The target is a cupin 2 conserved barrel domain-containing protein from an Acidobacteriaceae bacterium: MRTLFPAFGFLLCASLACAQGGGVVVYSTADLAKMSHELSQKGTPFASKDLERYKDHYTMLAHREATGSSEVHEHEADIFVITSGGGVLVSGGKVIHPETQKPGEIRGTGIEGGEKRTVASGDIVHIAAGVPHQLLIEKGKPVTYFVVKVTGQ

The starting design is an 84-residue helical minibinder: QEEFEELTRMYRVLMRAARQFYRERLRRGGRGDDEDERQREGYMEELFVQKMMVREELAENPGNAEARRQLQELERMYDEMKAL

Co-folded model of the target and the binder:
């Protein structure tokens, strides 16, 4: 039985049913590959796409063509899932030439000291709030990774 | 040399996009929603990384006047984006 959508502007019966999807989102490997390709086409050293935002965390897909800044997130933990490529994760230590971008967010040019670990596709990385980190990228070997940022830390 | 040509191509793409975003944000009186704010932060990260790469070029080739010019423009755009 078809129900006519009366004069209300069609944001649509289907939207209501979709909103009740139980909070489940799936990104297939094909979805991730397509998004990674789109990010790589921007031609910039770093690109990202916001995915989902929730009360206490949000998700994004990140793509790097070159080593990025060192980072400290004072009130967010990071979980990375490497979906393609890899690099060397530097963690801990002391941020070199730190700049505050906004309250709780520091960027720098490198890390002095710290621990280095090779990461590759399929690896999962957890970085607690306040821990300095930097992902070192070898020229010509880009990385794509799924990120969960856990807020309120 | 080929590395600097690639760096310059990345610079041009980034600066065109960042300048367009900045001009559009100013047309709105500097206001933006949460998505617009995240986009601003994304540009700030891209600008920061590009500055790092150009600084490395200058460290290895201090006489590269074009790299010095690019760094000045990147610093200006970064500061303007931060002030939003």
């Amino acid at each position: 039985m078809r129900t006519l959508f009366p004069a209300f502007g069609f944001l649509l019966c289907a939207s209501l049913a979709c909103a009740q999807g139980g909070g489940v989102v799936v990104y297939s490997t094909a979805d991730l590959a397509k998004m990674s390709h789109e990010l790589s086409q921007k031609g910039t050293p770093f690109a990202s796409k916001d995915l989902e935002r929730y009360k206490d965390h949000y998700t994004m897909l990140a793509h790097r063509e070159a080593t990025g800044s060192s980072e400290v997130h004072e009130h967010e933990a990071d979980i990375f899932v490497i979906t393609s490529g890899g690099g060397v994760l530097v963690s801990g230590g002391k941020v070199i030439h730190p700049e505050t971008q906004k309250p709780g967010e520091i960027r720098g040019t490198g890390i002095e000291g710290g621990e280095k670990r090779t990461v590759a596709s399929g690896d999962i990385v957890h970085i607690a709030a306040g821990v300095p980190h930097q992902l070192l990228i070898e020229k010509g070997k880009p990385v794509t990774y799924f990120v969960v940022k856990v807020t309120g830390q | 040399q080929e590395e600097f040509e690639e760096l310059t191509r990345m610079y041009r793409v980034l600066m065109r996009a960042a300048r367009q975003f900045y001009r559009e944000r100013l047309r709105r009186g500097g206001r933006g929603d949460d998505e617009d704010e995240r986009q601003r932060e994304g540009y700030m990260e891209e600008l920061f990384v590009q500055k790092m790469m150009v600084r490395e070029e200058l460290a290895e080739n201090p006489g590269n006047a074009e790299a010095r010019r690019q760094l000045q423009e990147l610093e200006r755009m970064y500061d303007e984006m931060k002030a939003l």

Every structure and binding effect described here is computed; no binder was made or tested.

The site consists mostly of strands and loops, and the binder meets it chiefly through helix 2. Binder E45 lies against target F46 and forms salt bridges with target R64 and R107. Nearby, binder F48, V49, M52 and M53 cover a patch that includes target P45, A66, G68, S69 and T109. Helices 1 and 3 touch the margins. Each candidate is built on, and compared with, the best design so far, called the template.

The first candidate carries E46D, and the predicted call is no difference. Binder E46, in helix 2, only grazes target T44 and F46, and the shorter aspartate still grazes F46. The mutation keeps the charge and gains no new partner, which may be why it matters so little.

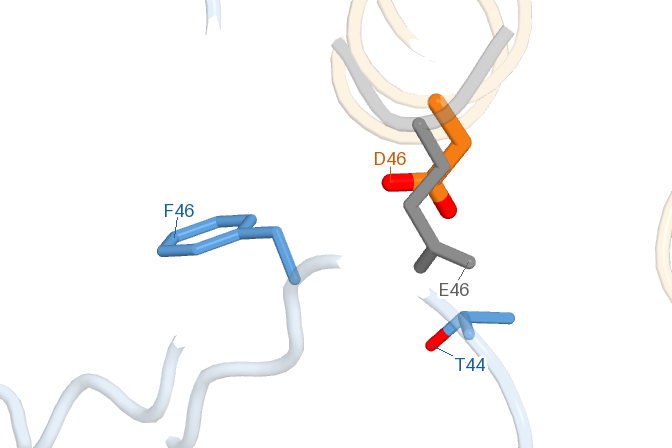
E46D beside target T44 and F46, with the old side chain in gray, the new one in orange and target residues in blue. Each close-up shows one of several predicted models, with close polar atoms joined by dashes; only those that persist from model to model count as bonds in the text.

Engineered into the template, E41G is predicted to preserve binding. The helix 2 glutamate rests on target K102 and forms a salt bridge with it, whereas glycine merely brushes target Q101. The bridge appears dispensable, as ion pairs often are when water competes for both charges.

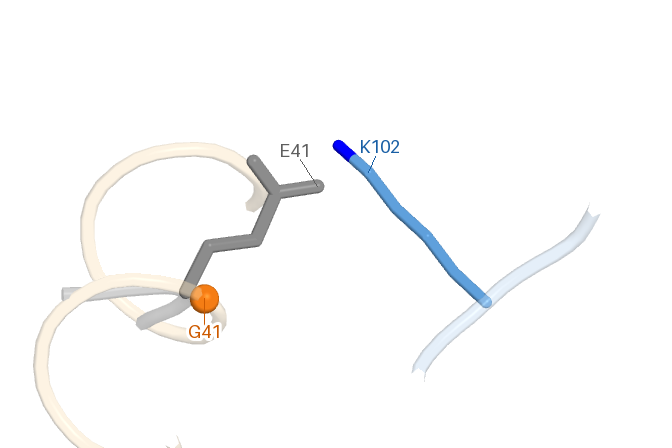
E41G with target K102.

What F48I does to modelled binding is essentially nothing. Binder F48 packs against target S69, R107 and G108, while the smaller, branched isoleucine leans on target Q101 instead. These neighbors are largely polar, so the aromatic ring may have little hydrophobic surface to exploit.

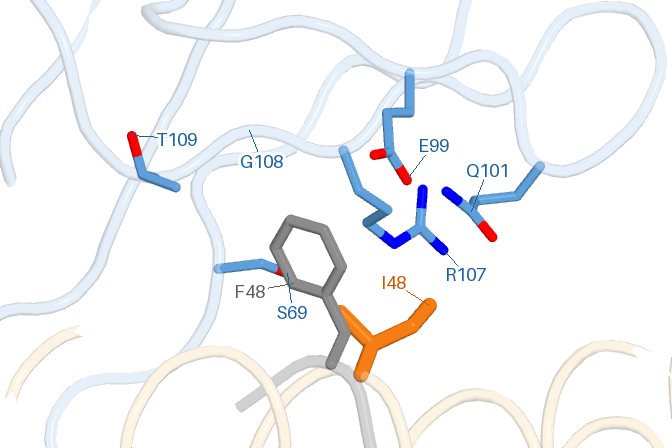
F48I among target S69, Q101, R107 and G108.

According to the prediction, the candidate combining E45R, F48L and V49K binds far worse than the template. No reliable pose emerges, so its contacts cannot be read. The mutations, all in helix 2, reverse the charge facing target R64 and R107, shrink the side chain beside target S69, and place a charge where valine met target P45 and G68. This candidate cannot separate their effects.

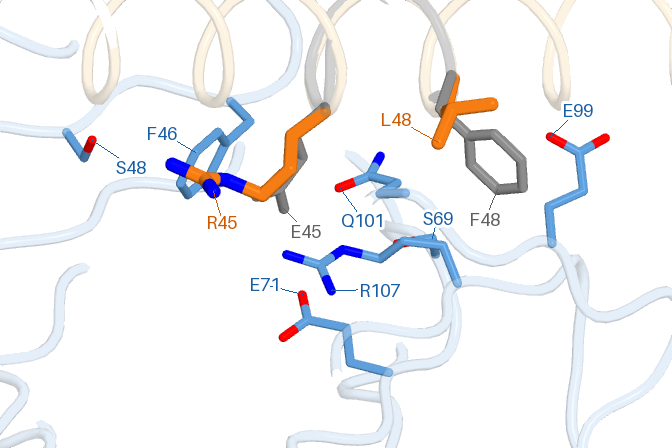
F48L and E45R laid onto the template's pose, near target F46, S69, E71 and R107.

The V13F, R38Y, K82L variant is expected to be a weaker binder than the template, and its placement on the target is uncertain. In the template, R38 of helix 2 forms a salt bridge with target D50, close to the like charge of target R53. Binder V13 in helix 1 skims target K42 and T44, and binder K82 in helix 3 skims target T100. Losing the bridge or adding bulk could be responsible.

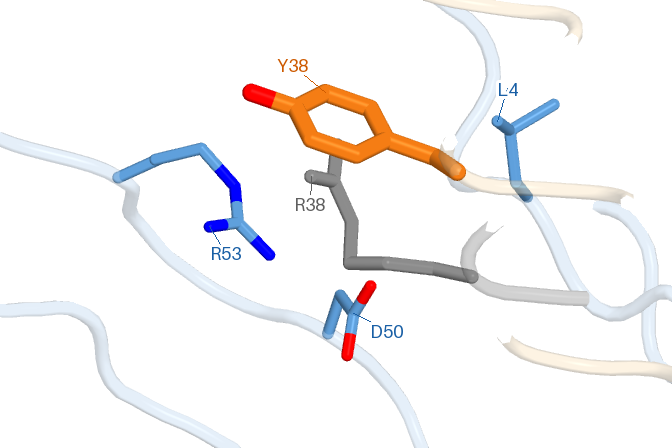
R38Y with target D50 and R53.

For predicted binding, the combination of E3Y, M44Y and V49I is neutral. In helix 1, Y3 keeps the packing against target K139 but gives up the salt bridge. In helix 2, Y44 settles against target Q101, which methionine hardly reached, and I49 adds target F46 to valine's contacts with P45 and G68. Binder Y78 loses its hydrogen bond to Q101. The extra packing brings no net benefit.

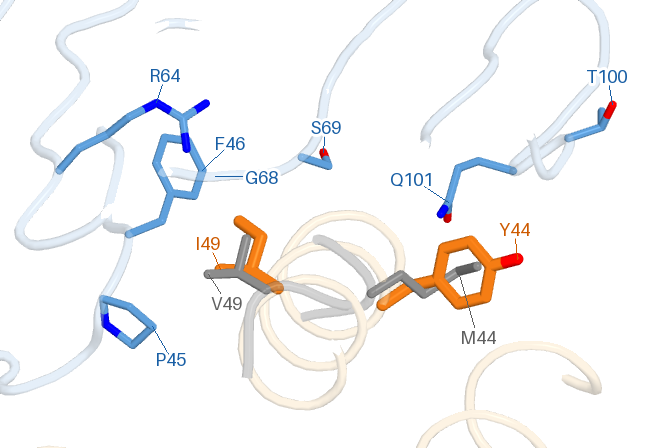
V49I and M44Y with target P45, F46, G68 and Q101.

Next come E3Y, E41Y and F48S together, and the computed call is no difference. The tyrosines lie against target K139 and K102 without the glutamates' salt bridges. Serine at binder position 48 makes only glancing contact with target S69 and Q101. Unless gains mask losses, neither those bridges nor the phenylalanine ring contributes much.

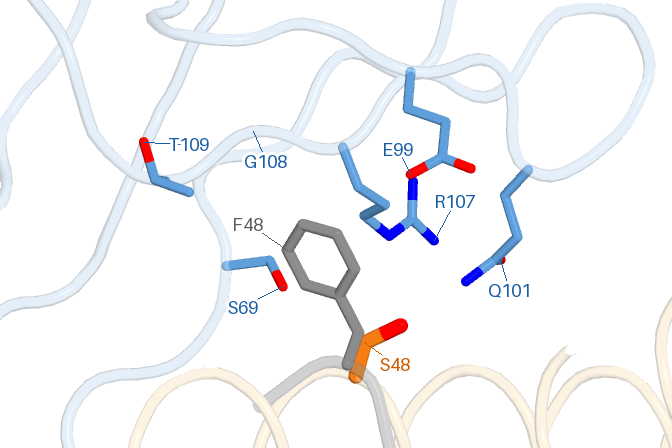
F48S among target S69, Q101, R107 and G108.

Introduced alone, E45R loosens predicted binding and leaves no dependable pose. Binder E45 sits close to the like charge of target E71, so a positive side chain might seem suitable. However, arginine forfeits the bridges to target R64 and R107 and would face their positive charges. This plausibly explains part of the earlier result with E45R, F48L and V49K.

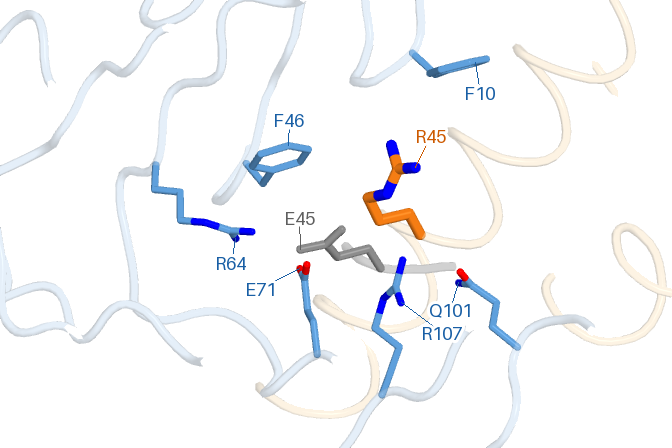
E45R with target F46, R64, E71 and R107.

The modelled effect of Y78K on binding is negligible. The helix 3 tyrosine forms a hydrogen bond with target Q101, and lysine finds no lasting partner. That bond has already vanished without penalty in other candidates, so it seems peripheral.

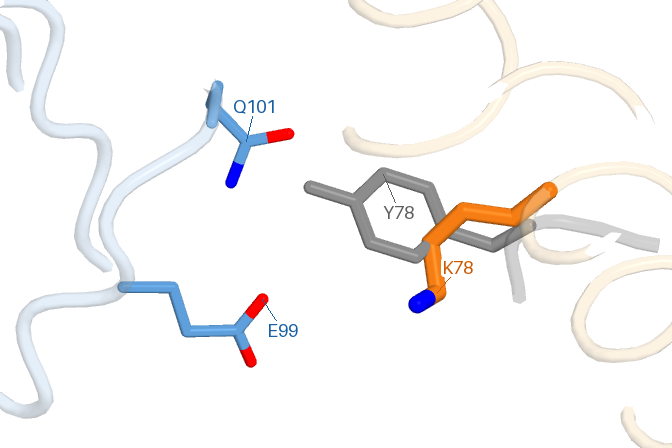
Y78K near target E99 and Q101.

According to the prediction, the E45F variant binds worse than the template, again without a trustworthy pose. Phenylalanine could in principle pack against target F46, but it cannot form salt bridges with target R64 or R107. Since an uncharged replacement also costs binding, repulsion is unlikely to be the whole story for E45R. The carboxylate itself appears to matter.

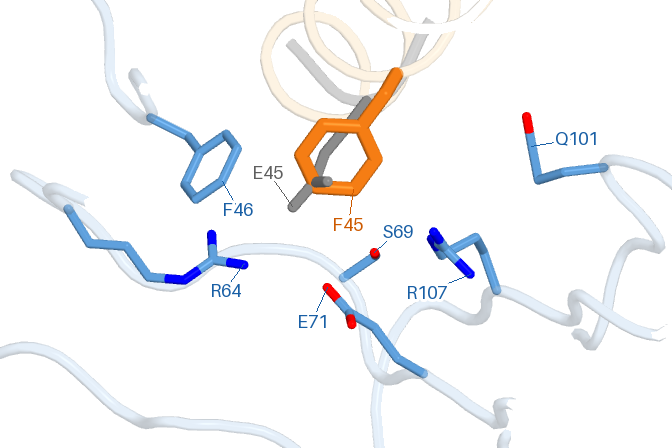
E45F with target F46, R64, E71 and R107.

The F48R variant is predicted to be a far stronger binder than the template. Arginine keeps the packing against target R107, despite their like charges, and adds hydrogen bonds to target S69 and Q101. Binder E45 loses its bridge to R107 but gains a hydrogen bond to the S69 backbone, and binder Y78 lets go of Q101. Phenylalanine, isoleucine and serine appear roughly interchangeable here, which suggests that the position rewards a side chain both long enough to reach these polar groups and able to donate hydrogen bonds. This candidate becomes the template.

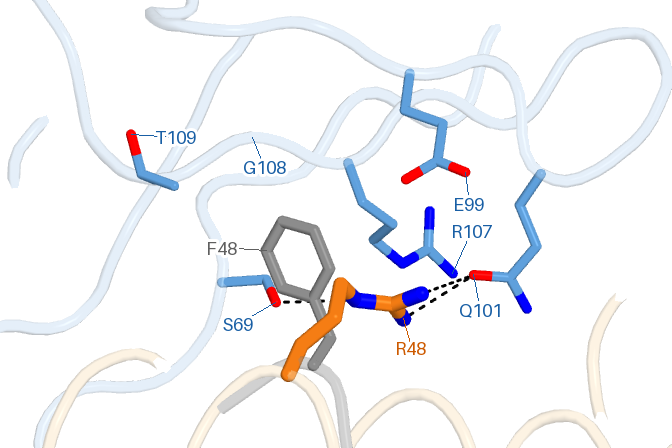
F48R among target S69, Q101, R107 and G108.

For computed binding, E46N is highly beneficial. In the current template, binder E46 simply rests against target F46. Asparagine packs against target P45 and F46 and forms a hydrogen bond to the F46 backbone, while binder V13 and L14 in helix 1 gain contact with target G43 and T44. Aspartate is about the same size yet made no difference, albeit on the earlier template. The likely advantage is therefore the neutral amide, which can donate a hydrogen bond as a carboxylate cannot. E46N joins F48R in the template.

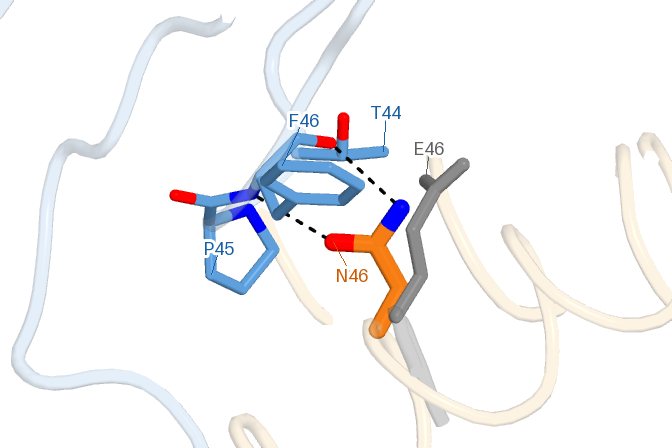
E46N with target T44, P45 and F46.

The next mutation is E45Y, and the predicted call is worse. By now binder E45 bridges to target R64 and forms hydrogen bonds with both the side chain and backbone of target S69. Tyrosine keeps the backbone bond, packs against target F46, S69, E71 and R107, and forms hydrogen bonds with R64 and E71. Yet the salt bridge is gone, the binder shifts, and its R48 loses the bonds to S69 and Q101, pairing with target E99 instead. Broader contact at one position apparently cannot repay the disruption of a polar network.

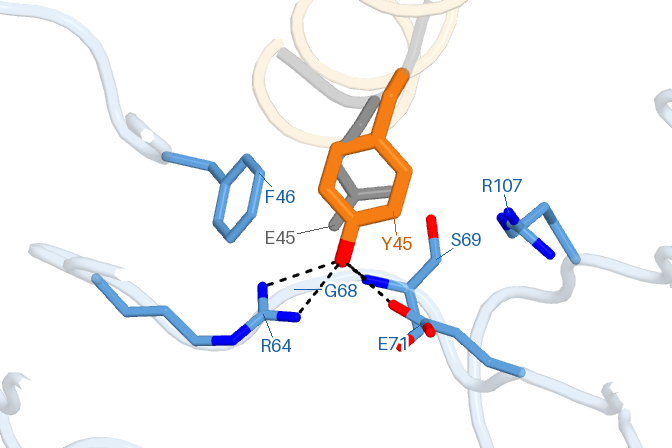
E45Y with target F46, R64, S69, E71 and R107.

Engineered into the template together, V13P, E35D and V49A are expected to loosen binding. Proline, which tends to disrupt helices, retains only a trace of binder V13's contact with target G43. In helix 2, D35 has no steady contact where E35 lay near the like charge of target D50, and A49 keeps target P45 but no longer reaches G68. Reduced packing and a disturbed helix 1 are both plausible causes.

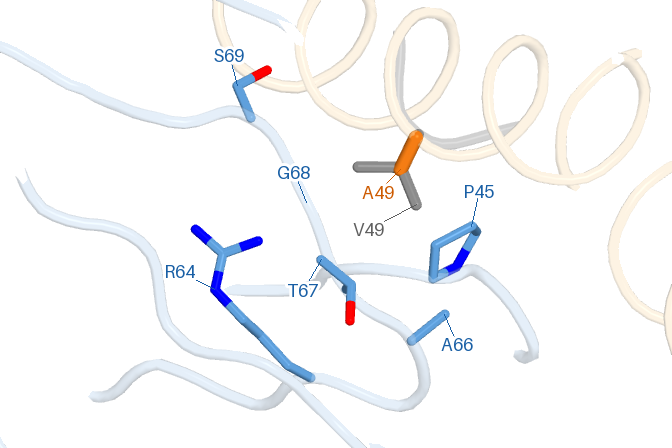
V49A with target P45, A66 and G68.

What D33G, E45P and V49L jointly do to modelled binding is reduce it sharply. Binder position 33, in a loop, has no steady target contact before or after. Proline at binder position 45 loses the bridge to target R64 and may distort helix 2, while binder L49 leaves target P45 for G68 and T109. The pose moves, binder M10 and L14 lose their packing, and binder N46 loses its bond to the target F46 backbone. Earlier candidates make E45P the leading suspect, although it is not isolated here.

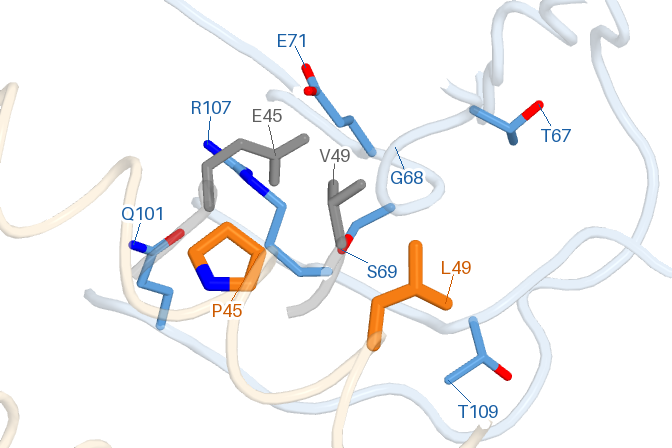
E45P and V49L with target G68, S69, R107 and T109.

According to the prediction, the L26V variant binds no differently from the template. Neither leucine nor valine at this helix 1 position makes steady contact with the target, so the conservative exchange has little to alter.

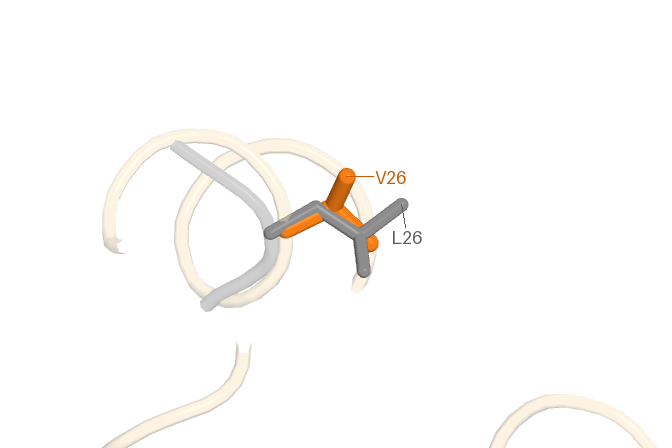
L26V, with no target residue close enough to be drawn.

The E6R, E35A, G42E variant is predicted to be a stronger binder than the template. In helix 1, R6 forms a hydrogen bond to the backbone of target E65, where glutamate had no steady contact. In helix 2, A35 removes a negative charge near target D50. Binder G42 scarcely met target F46, but E42 packs against F46 and A47, forms a salt bridge with target K42, and makes hydrogen bonds to the backbone and side chain of target S48. G42E shows the richest new contacts, but the credit belongs to the group, and all of its mutations are kept.

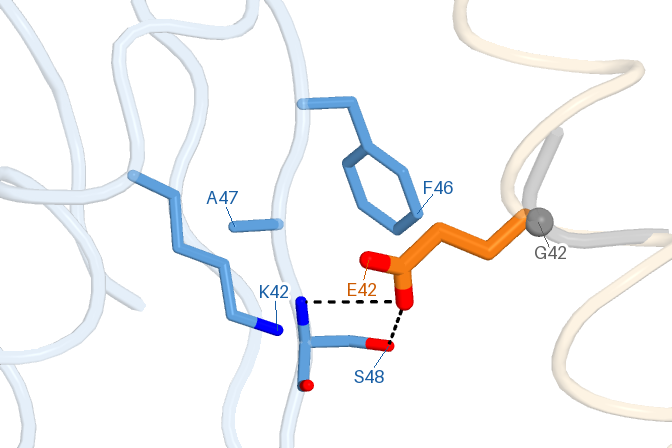
G42E with target K42, F46, A47 and S48.

This candidate is the best overall. It carries E6R, E35A, G42E, E46N and F48R, has a confidently modelled interface, and is predicted to bind far better than the starting design.

Its sequence is: QEEFERLTRMYRVLMRAARQFYRERLRRGGRGDDADERQREEYMENLRVQKMMVREELAENPGNAEARRQLQELERMYDEMKAL

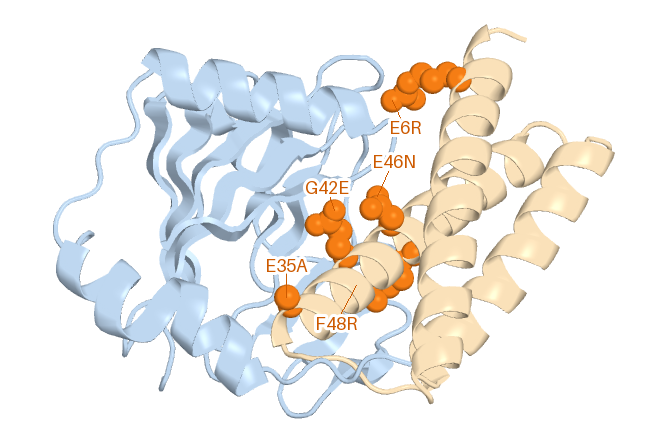
The whole final complex, with the target in pale blue, the binder in pale orange and the side chains that differ from the start as orange spheres.

Against this target, the predictions favor a polar network along binder helix 2. The best-supported choices are glutamate at position 45, facing target R64 and S69; asparagine at 46, bonding to the target F46 backbone; and arginine at 48, reaching target S69 and Q101. Glutamate at 42, arginine at 6 and alanine at 35 are favored as a set. Around this network, binder M10, V13, L14, V49, M52 and M53 supply nonpolar packing against the target's loops and T109, with valine or isoleucine apparently suitable at 49. Binder positions 3, 26, 41 and 78 appear tolerant of change.

The predictions argue most clearly against replacing binder E45 with a basic or aromatic residue. More tentatively, since the evidence comes from combined mutations, they disfavor proline in the contacting helices and a charged or very small side chain at binder position 49. Added aromatic bulk brings no predicted gain in these candidates, whereas the largest gains accompany well-placed hydrogen bonds.